The bacterial ribosome hibernation promoting factor presents a binder with a problem of mixed chemistry. The site considered here is largely helical and rich in aspartate and glutamate, with a lysine, a histidine and exposed tyrosines set among them. A partner has to cover the nonpolar parts of this surface while compensating the charged groups for the water they lose.

The target sequence is: MSNNPHVINVGLTFRNVEATDAIKSYATEKITHCLEKFVHQDTEAHVVLRVEKNRQIAEVTFHLNGAHFNGKEESADLYAAIDALVDSLGHQLRKHKEKLTSHH

The starting design, an 80-residue helical minibinder, is: SEQEEAERILREVLTEAVLEGNEEKFKAAVERFAKNYSPRVAELIVYKVALGLYRAGLISDEESRKYTRMGYRVVMKVLQ

In silico complex, binder last:
């Protein structure tokens, strides 16, 4: 789909959850698609997917334009947690971009 | 092979079910494949079908998320 000239490396860590091909691809695709809208240089994002009892948790950290970003979302469903994380990151990144452009 | 043919059939049936809005047809197809072949391959096929329909503009992001989660839940019941 996207042959983004900027490399977005999504590193995945799995804790107490099976690292299936489906979930790896889902998380990588969703995070990459979210970030590629805002990055203008090579970027690394670190994602942790973990299960704690009834809680399925998705966390991410990365650095963009001199700022450090992180997010954490949980749900009863790991795919739902990833979706929530992506929505939260998109909101954060849009707000950050608006602050930069409104000041200039 | 028999499994490769079953995978192709599953992709077609899931695609039809999603476009028809037929959740019971969707769940039944996922369950049958998972029981007869592989739950984790079924999960992967569900993801690919939902993503493919979304990228083709045939379903919304919300619909893609809905069917991905629906298929995953069926797979988890079979693995139980």
């Amino acid at each position: 789909m996207s042959n983004n000239p900027h490399v977005i490396n999504v590193g995945l860590t799995f804790r107490n959850v099976e690292a299936t091909d489906a979930i790896k691809s889902y998380a990588t695709e969703k995070i990459t698609h979210c970030l590629e809208k805002f990055v203008h240089q090579d970027t690394e994002a670190h994602v942790v997917l973990r299960v704690e009892k009834n809680r399925q948790i998705a966390e991410v950290t990365f650095h963009l334009n001199g700022a450090h970003f992180n997010g954490k979302e949980e749900s009863a469903d790991l795919y739902a947690a990833i979706d929530a994380l992506v929505d939260s990151l998109g909101h954060q990144l849009r707000k950050h971009k608006e602050k930069l452009t409104s000041h200039h | 092979s028999e499994q490769e043919e079953a995978e192709r059939i599953l992709r077609e049936v899931l695609t039809e079910a999603v476009l028809e809005g037929n959740e019971e047809k969707f769940k039944a197809a996922v369950e049958r494949f998972a029981k007869n072949y592989s739950p984790r391959v079924a999960e992967l096929i569900v993801y690919k079908v939902a993503l493919g329909l979304y990228r083709a503009g045939l379903i919304s992001d919300e619909e893609s998320r809905k069917y991905t989660r629906m298929g995953y839940r069926v797979v988890m019941k079979v693995l139980q």

All structures and effects described here are computed predictions, and real binding may differ. Each step mutates the working design, the best binder so far, and a mutation is carried forward only where stated.

## Step 1: Arg40 and Thr68

The binder receives leucine in place of Arg40 and tyrosine in place of Thr68. Arg40, on helix 3, forms a salt bridge with target Glu18 and rests against Thr20; Thr68, on helix 4, lies against target Tyr26 and Tyr79. The double mutant should bind far less avidly than the working design. No reliable binding arrangement is predicted. A lost charge pair or crowding by the larger ring could be responsible.

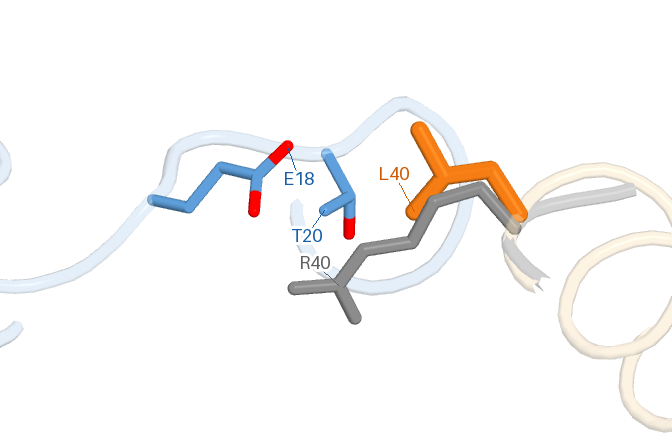
Leucine in place of Arg40, overlaid on the earlier design's pose near target Glu18 and Thr20, with the old side chain gray, the new one orange and target residues blue. Throughout, dashed lines are the polar contacts of just the one model drawn; only those that persist from model to model count as bonds in the text.

## Step 2: Arg65

The mutation is leucine in place of Arg65, a helix 4 residue that pairs with target Asp83 and Asp87 while lying near the like charge of Lys30. Carrying leucine, the binder is predicted to form a much weaker interaction than the working design does. It can no longer be placed with confidence, which suggests that attraction to the aspartates outweighs any repulsion from the lysine.

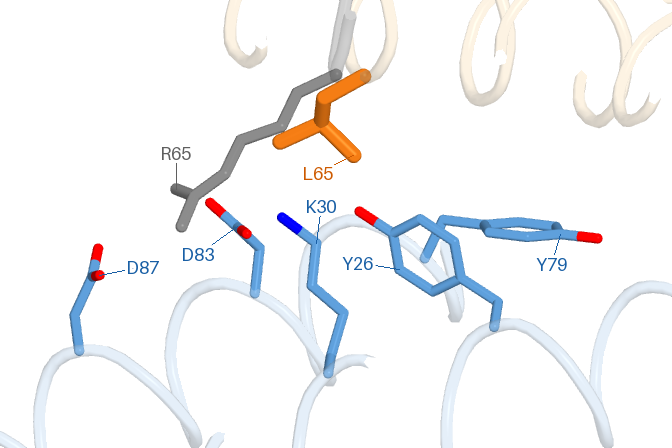
Leucine in place of Arg65, with target Tyr26, Lys30, Tyr79, Asp83 and Asp87.

## Step 3: Met76

Met76, on binder helix 4, has no steady contact with the target. Introduce glutamine in its place and the prediction is essentially no shift in binding. Glutamine also stays clear of the target, which probably explains the indifference.

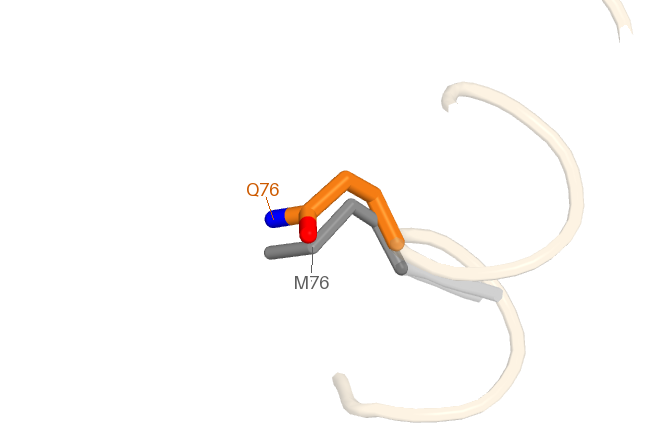
Glutamine in place of Met76, with no target residue near enough to draw.

## Step 4: Arg65

Glycine in place of Arg65 removes the side chain that reaches target Asp83 and Asp87. The predicted effect on binding: probable impairment. The bound arrangement is uncertain, and loss of the salt bridges is again the likely cause. The contacts do not explain why glycine costs less than leucine.

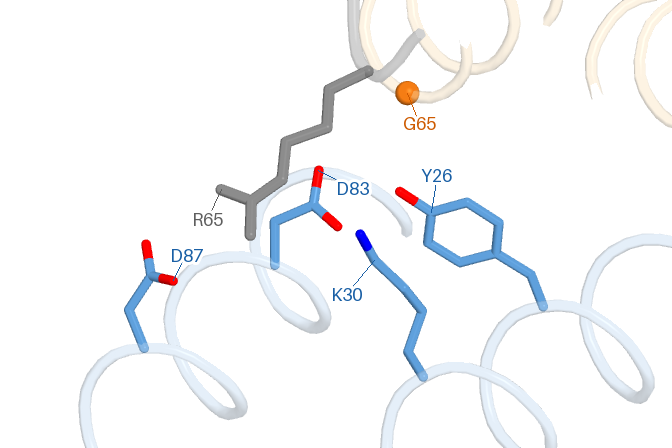
Glycine in place of Arg65, with target Tyr26, Lys30, Asp83 and Asp87.

## Step 5: Arg55

Helix 3 receives lysine in place of Arg55, which forms a salt bridge with target Glu29. The mutant should bind about as well as the working design. Lysine makes the same bridge, so either positive group appears to serve.

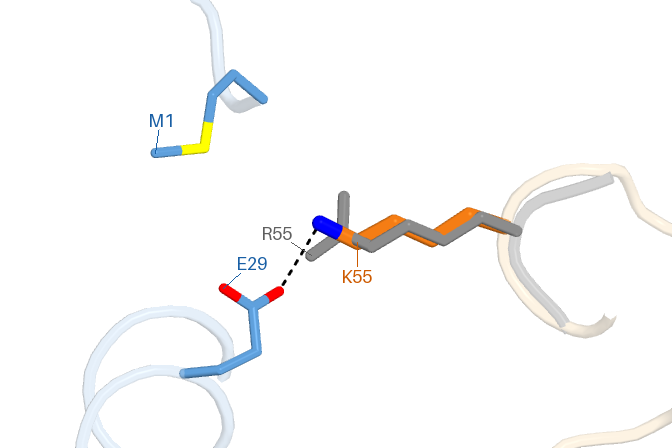
Lysine in place of Arg55, with target Met1 and Glu29.

## Step 6: Leu51

The mutation is tyrosine in place of Leu51, a helix 3 residue with no lasting target contact. Carrying tyrosine, the binder is predicted to form a far stronger interaction than the working design does. The ring lies against target Glu29 and Lys30. Binder Arg55 trades its bridge to Glu29 for contact with target His33, and binder Arg73 loses its bridge to target Asp77. Covering the hydrocarbon stems of the glutamate and lysine plausibly more than repays these losses. Tyr51 joins the working design.

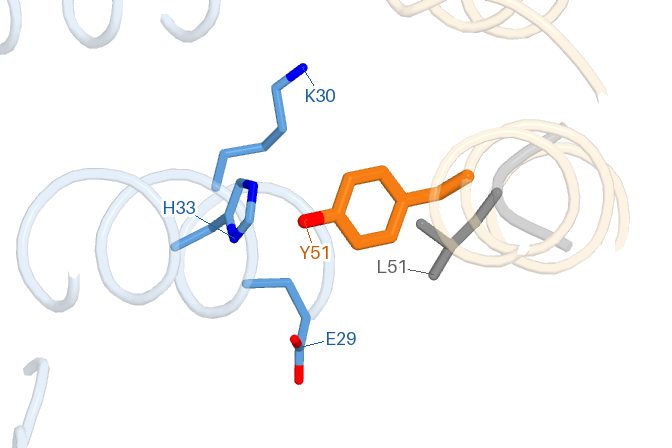
Tyrosine in place of Leu51, with target Glu29, Lys30 and His33.

## Step 7: Tyr72

Tyr72, on binder helix 4, rests against target Asp77 and Tyr79. Introduce arginine in its place and the expected result is a steep decline in binding. No dependable complex emerges. Although a positive charge might seem to suit the aspartate, the broad face of the ring apparently matters more.

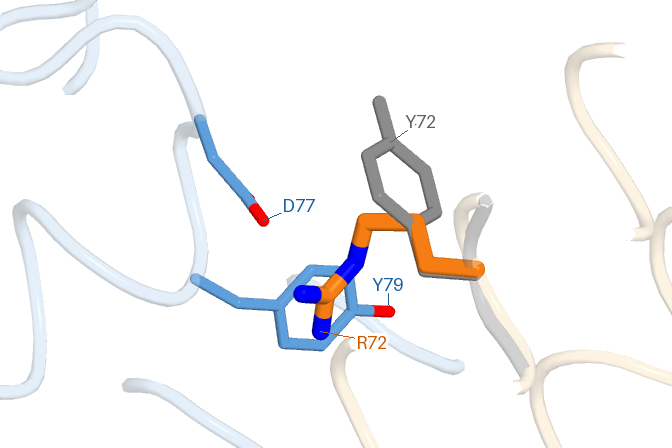
Arginine in place of Tyr72, overlaid on the earlier design's pose near target Asp77 and Tyr79.

## Step 8: Val13

Threonine in place of Val13 alters a helix 1 position that has no steady target contact. The predicted effect on binding: probably a wash. Threonine likewise makes no contact, and its similar shape presumably leaves the fold intact.

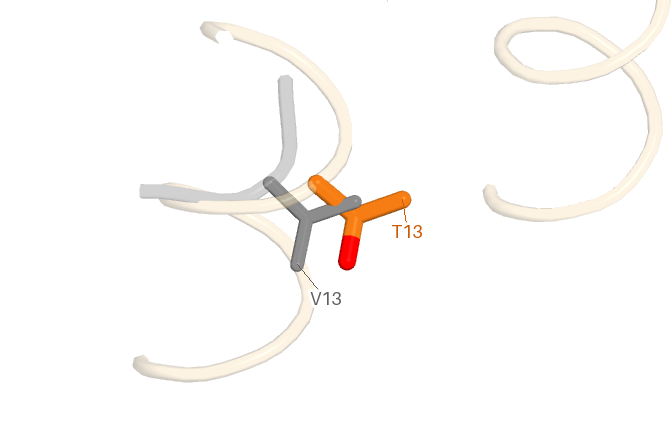
Threonine in place of Val13, with no target residue near enough to draw.

## Step 9: Tyr51 and Arg55

The binder receives isoleucine in place of Tyr51, which covers target Glu29 and Lys30, and glutamate in place of Arg55, which touches target His33. This mutant should bind much less avidly than the working design.

Ile51 only grazes Lys30, Glu55 finds no steady partner, and binder Leu44 loses contact with target Asp21. A hydrogen bond from binder Tyr47 to Glu29 and the restored bridge from binder Arg73 to target Asp77 do not compensate. Loss of the ring and an added negative charge near an acidic surface may both contribute.

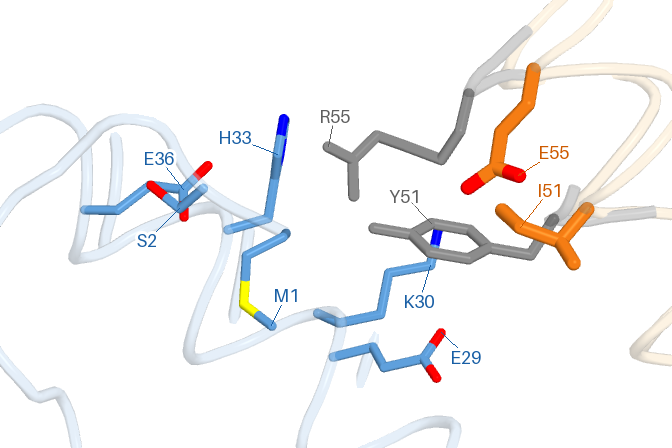
Isoleucine in place of Tyr51 and glutamate in place of Arg55, with target residues including Glu29, Lys30, His33 and Glu36.

## Step 10: Arg32 and Arg65

The mutations are phenylalanine in place of Arg32, on helix 2 without steady target contact, and lysine in place of Arg65, the partner of target Asp83 and Asp87. Carrying both, the binder is expected to interact far more weakly than the working design.

Phe32 makes no steady contact. Lys65 bridges to Asp87 but merely rests against Asp83. Binder Tyr51 and Arg55 lose touch with target Lys30 and His33, respectively, although binder Arg73 regains target Asp77. Lysine may be unable to span the aspartates as arginine's wide guanidinium group does, but an effect of Phe32 cannot be excluded.

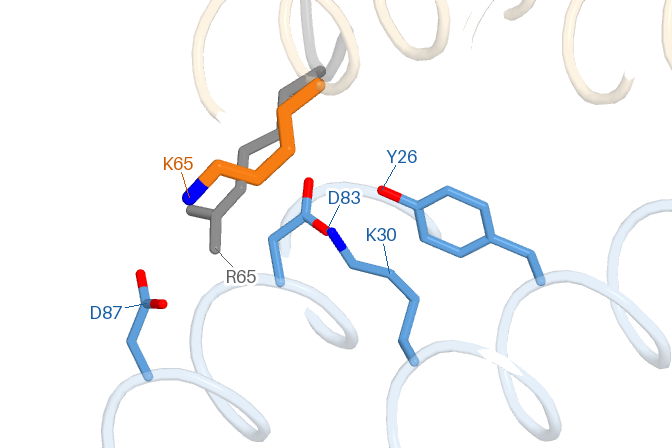
Lysine in place of Arg65, with target Tyr26, Lys30, Asp83 and Asp87.

## Step 11: Glu43

Glu43, on binder helix 3, touches target Ala22 and Tyr79 and hydrogen-bonds to the latter. Introduce methionine in its place and what you get is a large predicted decline in binding. Methionine retains only packing against Tyr79, and binder Arg40 loses contact with target Thr20. The carboxylate probably supplies a polar anchor that a nonpolar chain of similar length cannot.

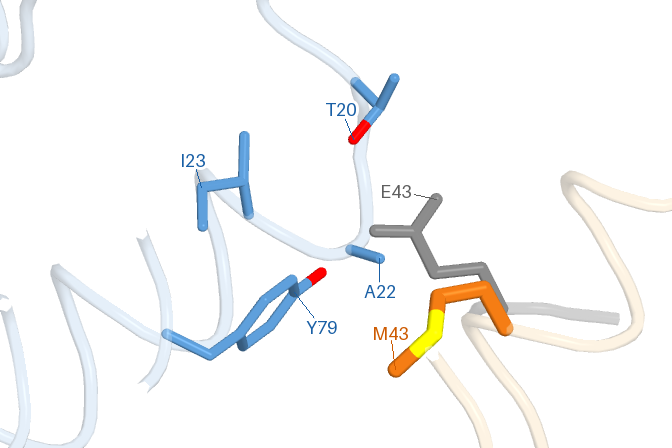
Methionine in place of Glu43, with target Thr20, Ala22, Ile23 and Tyr79.

## Step 12: Tyr51

Serine in place of Tyr51 puts a small polar group where the ring meets target Glu29 and Lys30. The computed verdict on binding: probable impairment. Ser51 and binder Tyr47 hydrogen-bond to Glu29, and binder Arg55 leaves target His33 to pair with Glu29 again. Such exposed polar contacts compete with water, which may be why they fail to replace the ring's packing.

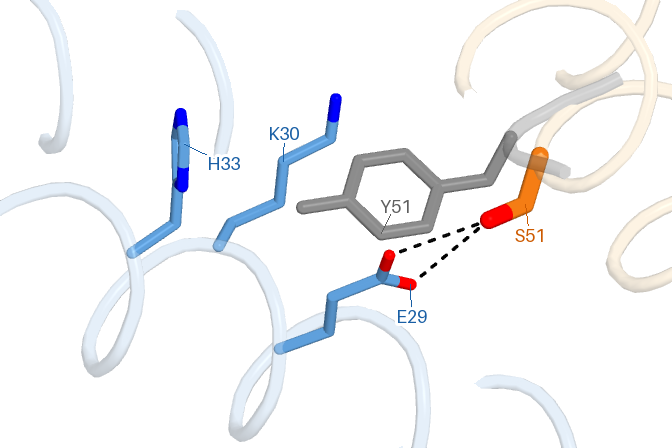
Serine in place of Tyr51, with target Glu29, Lys30 and His33.

## Step 13: Arg40 and Arg65

The binder receives lysine in place of Arg40, which contacts target Glu18 and Thr20, and tyrosine in place of Arg65, which bridges target Asp83 and Asp87. The mutant should bind far less avidly than the working design. Its position on the target is unresolved. Losing the charge at position 65 fits the earlier results, but the share due to Lys40 is unknown.

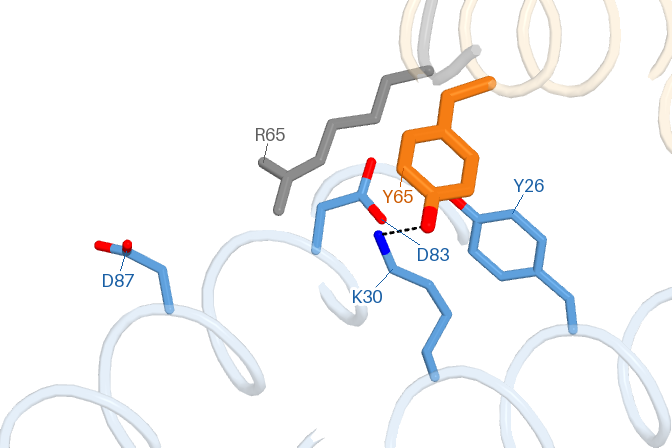
Tyrosine in place of Arg65, with target Tyr26, Lys30, Asp83 and Asp87.

## Step 14: Tyr54 and Leu58

The mutations are tryptophan in place of Tyr54, which just brushes target His33 from helix 3, and lysine in place of Leu58, a loop residue with no steady target contact. Carrying both, the binder is predicted to form a stronger interaction than the working design does.

Trp54 settles against His33, binder Arg55 gives up that contact, and Lys58 has no steady target partner. The larger ring is a plausible source of the gain, though neither mutation is tested alone. Both enter the working design.

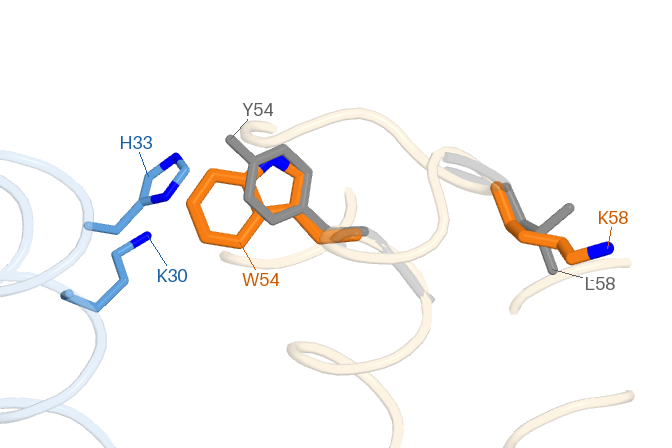
Tryptophan in place of Tyr54 and lysine in place of Leu58, with target Lys30 and His33.

## Step 15: Ser64

Ser64, on binder helix 4, makes no consistent contact with the target. Introduce glutamine in its place and the expected result is an improvement in binding. Gln64 hydrogen-bonds to target Tyr26 and Lys30 and lies against the Tyr26 ring. Its extra length seems to deliver a polar group to partners beyond serine's reach. Gln64 is carried forward.

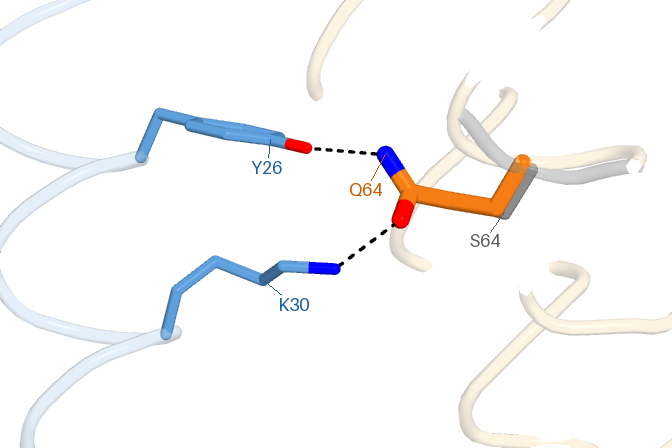
Glutamine in place of Ser64, with target Tyr26 and Lys30.

## Step 16: Trp54 and Gln64

This step combines histidine in place of Trp54, which now covers target Lys30 and His33, with valine in place of Gln64, which hydrogen-bonds to target Tyr26 and Lys30. The predicted effect on binding: probable impairment, and a large one. No trustworthy arrangement is found. Histidine offers less surface and valine's side chain cannot hydrogen-bond, so either could be at fault.

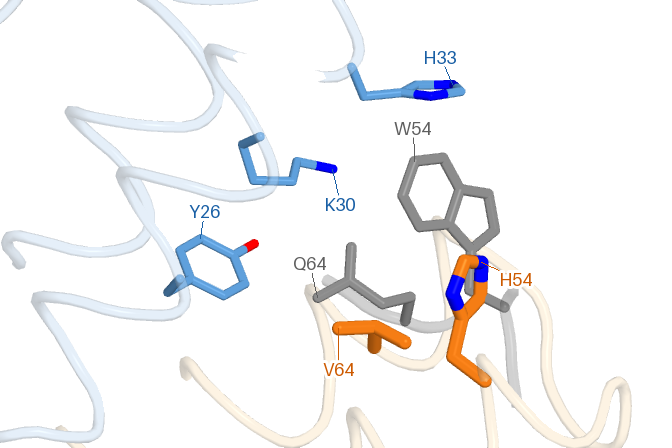
Histidine in place of Trp54 and valine in place of Gln64, with target Tyr26, Lys30 and His33.

## Step 17: Arg69

Helix 4 receives tyrosine in place of Arg69, which touches target Ala80 and pairs with Asp83. The mutant should bind much as the working design does. Tyr69 lies against target Tyr79 and Ala80 and hydrogen-bonds to Asp83, while binder Gln64 loses its packing against target Tyr26. Gains and losses appear to cancel, and Arg69 stays.

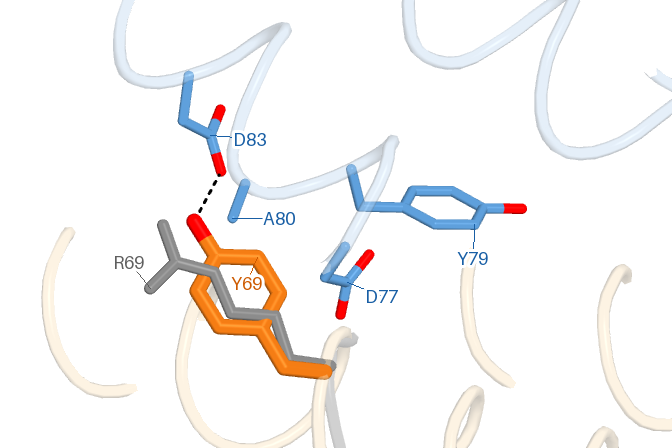
Tyrosine in place of Arg69, with target Asp77, Tyr79, Ala80 and Asp83.

## Step 18: Arg40 and Leu44

The mutations are phenylalanine in place of Arg40, which contacts target Glu18 and Thr20, and proline in place of Leu44, which sits against target Asp21 and Ala22. Carrying both, the binder is expected to form a far weaker interaction than the working design does. The complex cannot be modelled with confidence. Phenylalanine cannot form the salt bridge and proline may distort helix 3, but their effects are not separated.

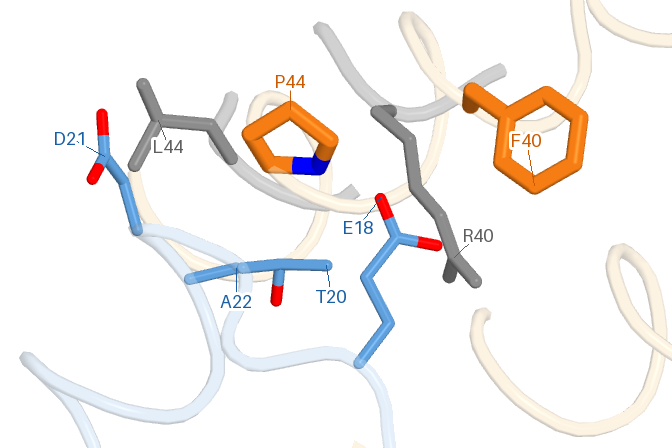
Phenylalanine in place of Arg40 and proline in place of Leu44, with target Glu18, Thr20, Asp21 and Ala22.

## What the target asks of a binder

The best design is that of step 15, which carries Tyr51, Trp54, Lys58 and Gln64 and is predicted to bind far better than the starting design.

Its sequence is: SEQEEAERILREVLTEAVLEGNEEKFKAAVERFAKNYSPRVAELIVYKVAYGLWRAGKISDEEQRKYTRMGYRVVMKVLQ

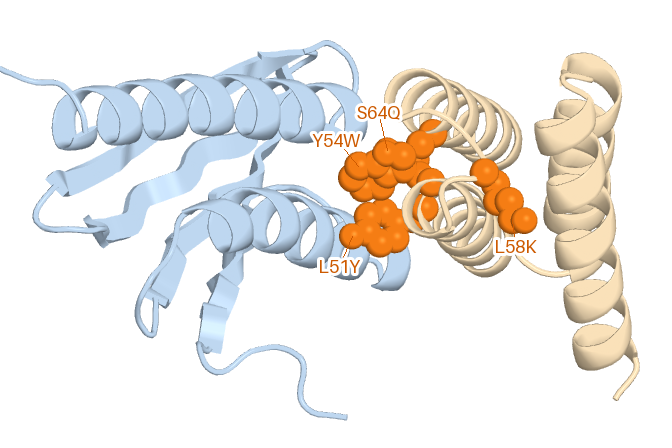
The final complex, with the target pale blue, the binder pale orange and the side chains that differ from the start as orange spheres.

The predictions favor an interface carried by binder helices 3 and 4, with large rings covering the target's exposed side chains. Tyrosine suits position 51, over target Glu29 and Lys30, and position 72, against target Asp77 and Tyr79. Tryptophan at 54 covers target Lys30 and His33, although its apparent benefit is seen only together with Lys58.

They also favor polar groups of suitable reach: arginine at 65 for target Asp83 and Asp87, glutamate at 43 for target Tyr79, and glutamine at 64 for target Tyr26 and Lys30. Binder Arg40, Leu44 and Thr68 are prudent to keep, though the evidence comes only from paired mutations. Positions 13 and 76 tolerate the polar replacements tried, while 55 accepts lysine and 69 accepts tyrosine.

The predictions argue against removing the charge at 65, giving up the rings at 51 or 72, or making 43 nonpolar. Despite the site's acidity, additional salt bridges are no assurance of tighter predicted binding; the gains come where longer or broader side chains reach target surface that their predecessors miss.